Reshaping a minibinder against Brucella ribonuclease H

The starting design was a helical minibinder of 77 residues, directed at ribonuclease H from Brucella. Every structure and effect described here was computed, and none was confirmed by experiment.

Target: MNVVSGRHYLIATDGSCIRNPGRGGWSYVKQLKEGDKLLRQGANARQSSGKVTTNIKMEMTAALKAVKGIVETETPVIIISDNLMLCKGMTEWLPGWKAKGWRRTTGALENSDLWKSLDAACEGKSVHWVWVKGHAGYQLNEMADTLARNAAEGKYPNGPDSVKAMYPHWFEDHIGEL

Starting binder: QTIEEALRELGLEDVFENLDENVREYITFVYNNGGMSAAMLRRIVRLAASSPEGEEEALEILSKLAKEIGSDASSSQ

In silico complex, binder last:
Amino acid sequence: MNVVSGRHYLIATDGSCIRNPGRGGWSYVKQLKEGDKLLRQGANARQSSGKVTTNIKMEMTAALKAVKGIVETETPVIIISDNLMLCKGMTEWLPGWKAKGWRRTTGALENSDLWKSLDAACEGKSVHWVWVKGHAGYQLNEMADTLARNAAEGKYPNGPDSVKAMYPHWFEDHIGEL
Amino acid sequence: QTIEEALRELGLEDVFENLDENVREYITFVYNNGGMSAAMLRRIVRLAASSPEGEEEALEILSKLAKEIGSDASSSQ
């Protein structure tokens, strides 16, 4: 993202579901940057609260968790995701769904609670969504993918603290946490 | 009618299951929320399976259908 020369958040999010539907996990890796300079980096990852979820629910949950903690209104927030439905939903479909009352022919739109939560979490913020092809060598996306898969397997019982313990090299050269 | 029943009637269960997971989720979402016709489901699944260009075309169609979810009630006045 060379269009952002000042302070901005760059966040990779990912969800995983071992069997879909089935056990899941979500993750994000969040960087605070000034132009190309990395100021801080943090990560979170957690297994789904229930034993049965879906990949798209985990993808949406990852993005929601990543954005909810950002209170700045003027700092650009760049969300990188390899889930096409999430990216298209947030950039193309959501305004129309909202205008139509979140309805489909016979009731509420699927996952409307999560779509509404994402809409509310982005309200008043400068959030931008970038789709990337999964497994295509984007370092931040690859780390988020690894974290989400490991979270689905139950490897991060204490969230950020468990991630730090397992991947200390990710955090060794950073000034602080996000 | 569930998407599974529709795919079985169309003879496309195996073709659908061989699609990329993101594409399968997308088709399922649009089907469940908009109730695309059997003819449209067949077209989209066959396009998605045919080639990278076919997949791109299927995704464009899915995007238009997803955008129009709820439009039957959209006699906005």

The binder met the target with two helices. From its third helix, Y26 and F29 rested on a hydrophobic patch formed by the target's L84, M85, W93, W97 and L109, with polar side chains hydrogen bonding on either side. Its fifth helix ran past the target's W93, W97 and K100. Each variant was built on the best design so far, called the template, and compared with it.

S to D at position 63, applied to this binder, yielded a looser predicted binder. The serine, in the fifth helix, had hydrogen bonded to the target's W93, and the variant could not be placed reliably. Aspartate may have been a poor fit beside an indole ring and the target's acidic E92.

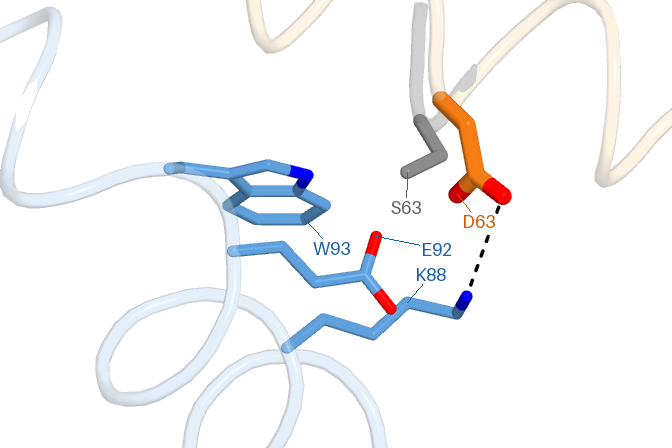
S to D at position 63 near the target's K88, E92 and W93, with the old side chain gray, the new one orange and target residues blue. The close-ups each come from a single predicted structure, whose polar contacts are dashed; the text goes by what most predictions agree on, which may be fewer bonds.

As a result of E to D at position 21 and K to E at position 67, predicted affinity decreased. E21 had hydrogen bonded to the target's N20, while K67 lay against W93 and made a backbone hydrogen bond with K100. No dependable arrangement emerged, and either the shorter reach or the reversed charge could have been responsible.

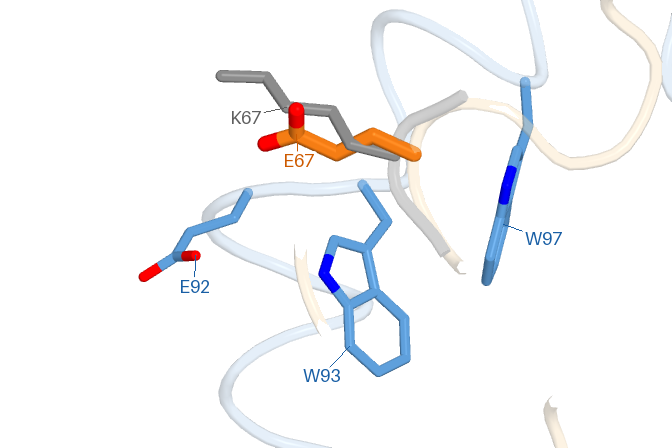
K to E at position 67, with the target's E92, W93 and W97.

The variant with E to R at position 25, N to H at position 32 and K to H at position 67 performed far worse than the template in the prediction. E25 had hydrogen bonded to the target's N20, and N32 to its R104 and E110. With K67 also replaced, three contact points changed at once, and the binding position became uncertain.

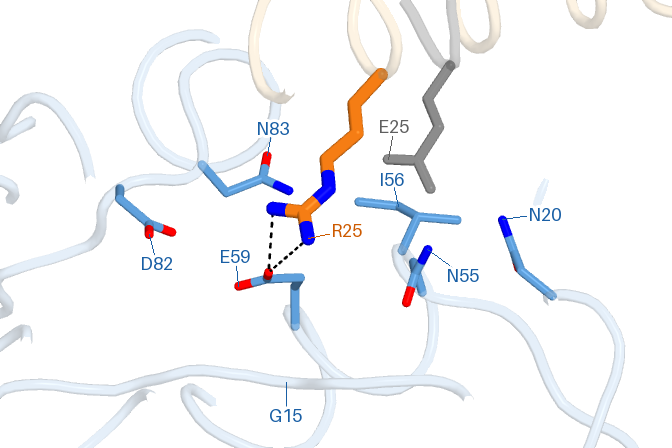
E to R at position 25, with target residues including N20, N55, D82 and N83.

With A to Y at position 66, modelled affinity fell sharply. The alanine had sat against the target's W93, with a backbone hydrogen bond to W97. The variant found no clear seat, probably because a tyrosine ring needed more room than the two tryptophans allowed.

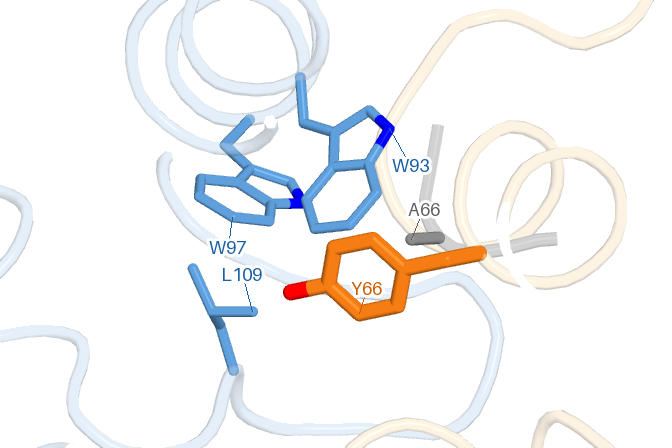
A to Y at position 66, with the target's W93, W97 and L109.

D to F at position 72 yielded a tighter predicted binder and became the template. The aspartate had only grazed the target's T105, and the phenylalanine made no consistent contact, so the contacts did not explain the gain.

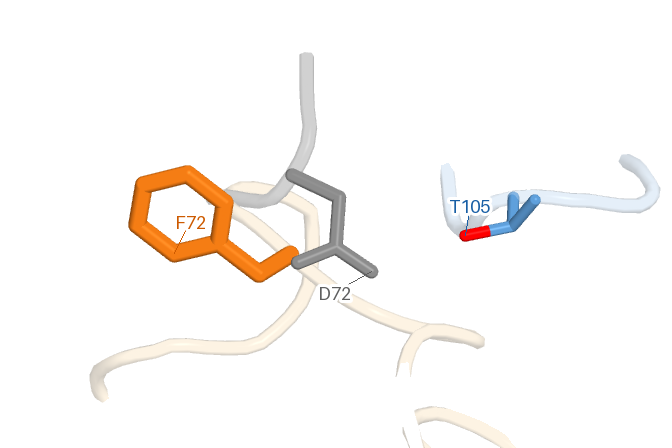
D to F at position 72, with the target's T105.

After E to Q at position 25 and G to A at position 70, predicted affinity decreased steeply. E25 had hydrogen bonded to the target's N20 and N55, whereas G70 had just brushed K100 and R103. Both substitutions were chemically modest, yet the complex was left poorly defined.

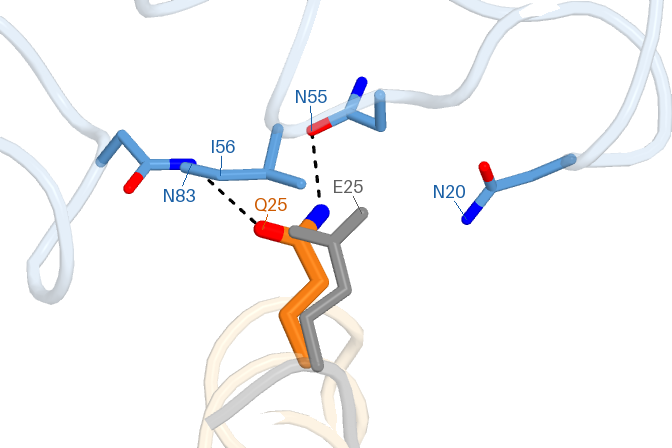
E to Q at position 25, with the target's N20, N55, I56 and N83.

The variant with N to D at position 33 was predicted to perform far worse than the template. The asparagine had lain against the target's R104, L109 and E110 and hydrogen bonded to the backbone of E110. Aspartate has a similar shape, but its side chain cannot donate a hydrogen bond and would bring negative charge near a glutamate, which may explain why no trustworthy complex emerged.

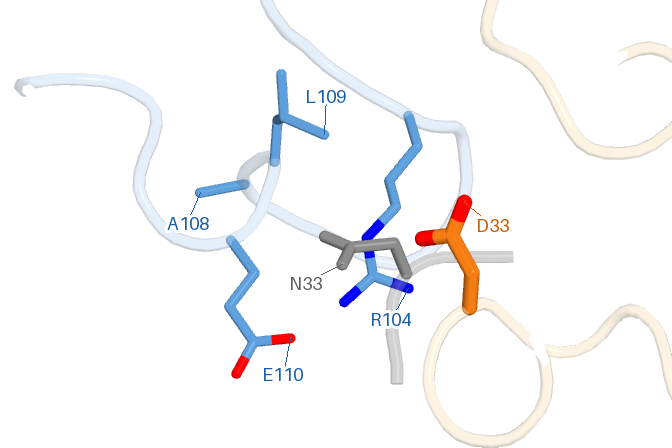
N to D at position 33, with the target's R104, A108, L109 and E110.

With F to N at position 29 and E to D at position 68, computed affinity fell a long way. F29 had pressed against the target's M85, W97 and E110, while E68 scarcely reached K100. The variant had no settled position. Trading a central aromatic ring for a small polar group was the likelier cause, though it was not tested alone.

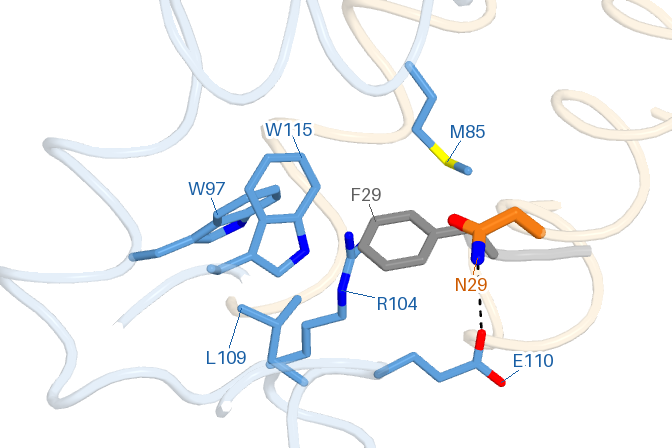
F to N at position 29, with target residues including M85, W97, L109 and E110.

E to Q at position 25, S to D at position 63 and G to A at position 70 together yielded a much looser predicted binder. Both E25, with its bonds to the target's N20 and N55, and S63, with its bonds to W93, were replaced. Combining these earlier setbacks again left the placement unresolved.

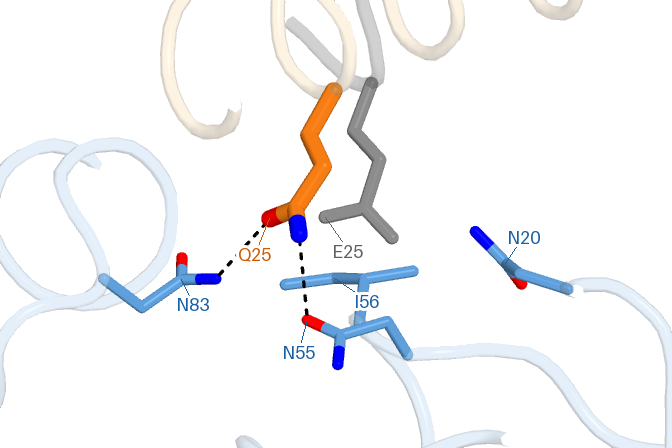
E to Q at position 25, shown with N20, N55, I56 and N83 of the target.

As a result of E to Q at position 25, Y to I at position 26 and G to A at position 70, predicted affinity increased greatly, and this variant became the template. Q25 kept a hydrogen bond to the target's N55, exchanged N20 for N83, and lay against I56 and M85. I26 retained the tyrosine's contacts with the target's L84 and W93 and added M85, while A70 nestled against W97 and K100. The binder's N22 also gained the target's L84, and F29 gained W93, although N32 and K67 lost their hydrogen bonds.

The other two substitutions had fared badly without isoleucine, so position 26 made the difference in this combination. A smaller, branched side chain probably let the helix settle more snugly onto the hydrophobic patch.

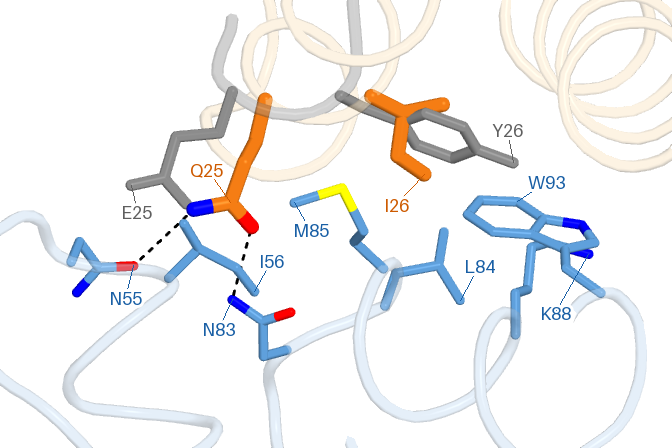
E to Q at position 25 and Y to I at position 26, with target residues including N55, N83, L84, M85 and W93.

The variant with S to E at position 63 performed far worse than the template in the prediction. Serine had hydrogen bonded to the target's E92 and W93. Glutamate formed a salt bridge with K88 but gave up those bonds and approached the like charge of E92, while the binder's F29 lost touch with W93. As with aspartate, an acid seemed unable to replace the small hydroxyl.

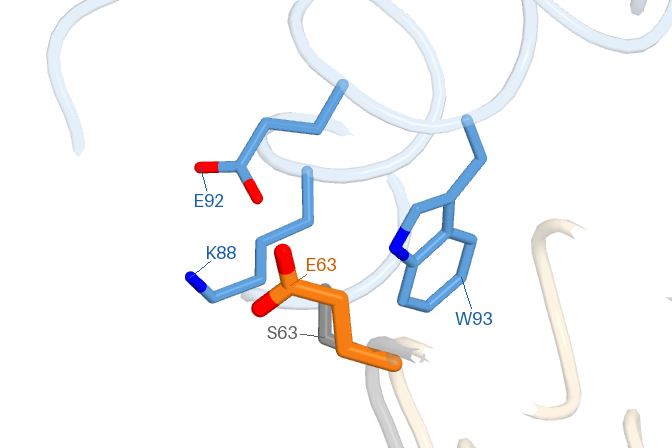
S to E at position 63, with the target's K88, E92 and W93.

With F to L at position 29 and S to P at position 63, modelled affinity fell heavily, and no reliable complex was obtained. F29 had spanned the target's M85, W93, W97, L109 and E110, a surface leucine might struggle to cover. Proline removed the serine's hydroxyl and could have distorted the helix, so either change may have sufficed.

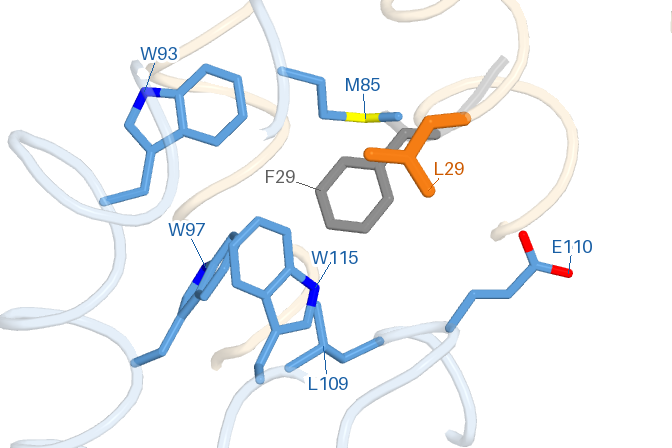
F to L at position 29, with target residues including M85, W93, W97 and L109.

Q to N at position 25 yielded a looser predicted binder. Glutamine had bonded to the target's N55 and N83, but asparagine merely skimmed M85, and the binder's A70 lost its contact with W97. The same amide, one carbon shorter, apparently could not reach its partners.

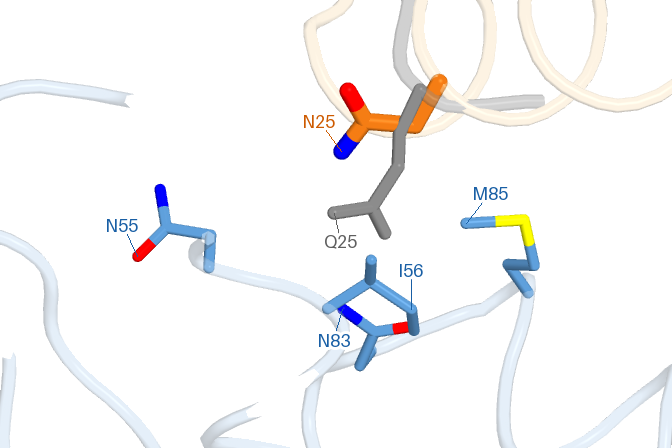
Q to N at position 25, with the target's N55, I56, N83 and M85.

Following I to L at position 69 and F to H at position 72, predicted affinity increased, and both were carried into the template. Isoleucine had touched the target's R104, whereas leucine met L109, which the binder's F29 no longer contacted. F72 had rested on the target's T105 in the outgoing template, but histidine had no lasting partner. The leucine pairing was a plausible benefit, though neither substitution was isolated.

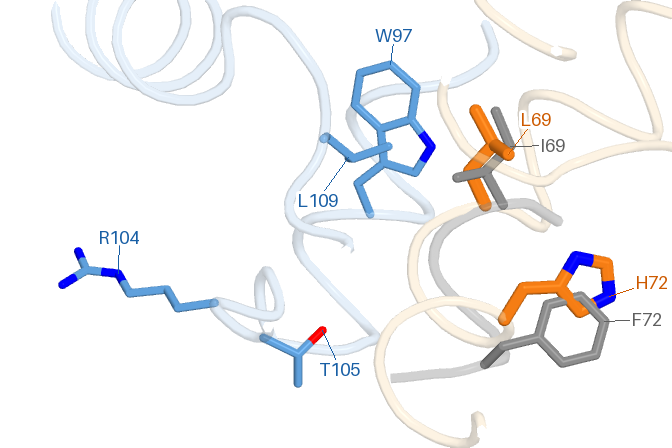
I to L at position 69 and F to H at position 72, with the target's W97, R104, T105 and L109.

The variant with F to V at position 29 and L to Q at position 69 was predicted to perform far worse than the template. F29 had covered the target's M85, W93 and W97, and L69 had met L109. Shrinking one and making the other polar probably removed too much hydrophobic contact, and the placement became uncertain.

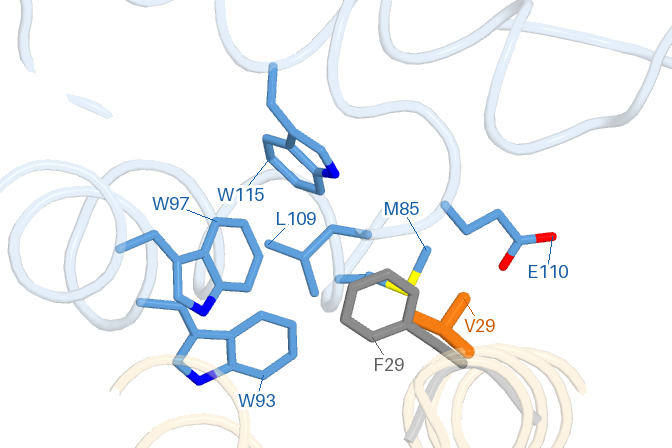
F to V at position 29, laid onto the earlier design's pose, with target residues including M85, W93, W97 and L109.

With Q to L at position 25, I to V at position 26 and L to V at position 69, computed affinity fell sharply. L25 could not make the hydrogen bonds to the target's N55 and N83, and V26 kept W93 but lost L84 and M85. V69 touched the target's W97 as well as L109, while the binder's F29 lost E110. The losses at positions 25 and 26 seemed the likeliest explanation.

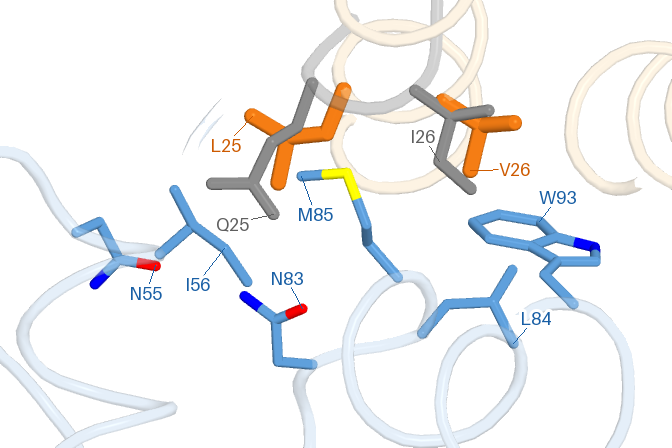
Q to L at position 25 and I to V at position 26, with target residues including N55, N83, L84, M85 and W93.

The best design overall carried Q25, I26, L69, A70 and H72. It was predicted to bind far better than the starting design, with a confidently modelled interface.

Final binder: QTIEEALRELGLEDVFENLDENVRQIITFVYNNGGMSAAMLRRIVRLAASSPEGEEEALEILSKLAKELASHASSSQ

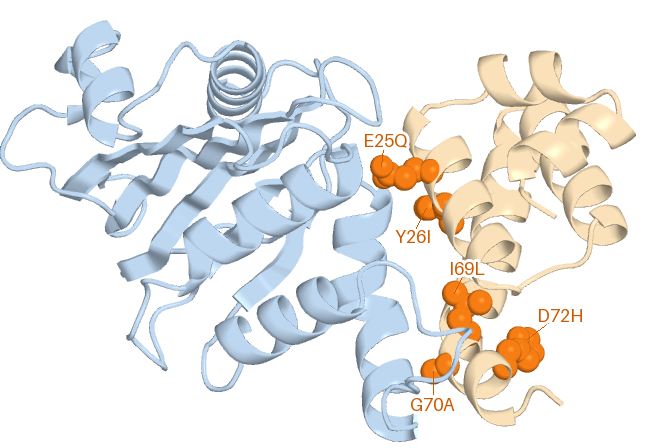
The whole final complex, with the target pale blue, the binder pale orange and the side chains that differ from the start as orange spheres.

Against this target, the predictions favored a close hydrophobic fit bordered by neutral hydrogen bonding groups. At the center, binder position 26 suited isoleucine against the target's L84, M85 and W93, and position 29 suited phenylalanine across M85, W93 and W97. Every variant that replaced that ring fared badly, though each carried another change. Leucine at 69 met the target's L109, and alanines at 66 and 70 fitted beside its tryptophans.

Around that core, the predictions favored glutamine at binder position 25 to reach the target's N55 and N83, given isoleucine at 26. They also favored asparagine at 33 for the backbone of the target's E110, and serine at 63 for its E92 and W93. They disfavored acids at binder positions 33 and 63, a bulky ring at 66 and a shorter amide at 25.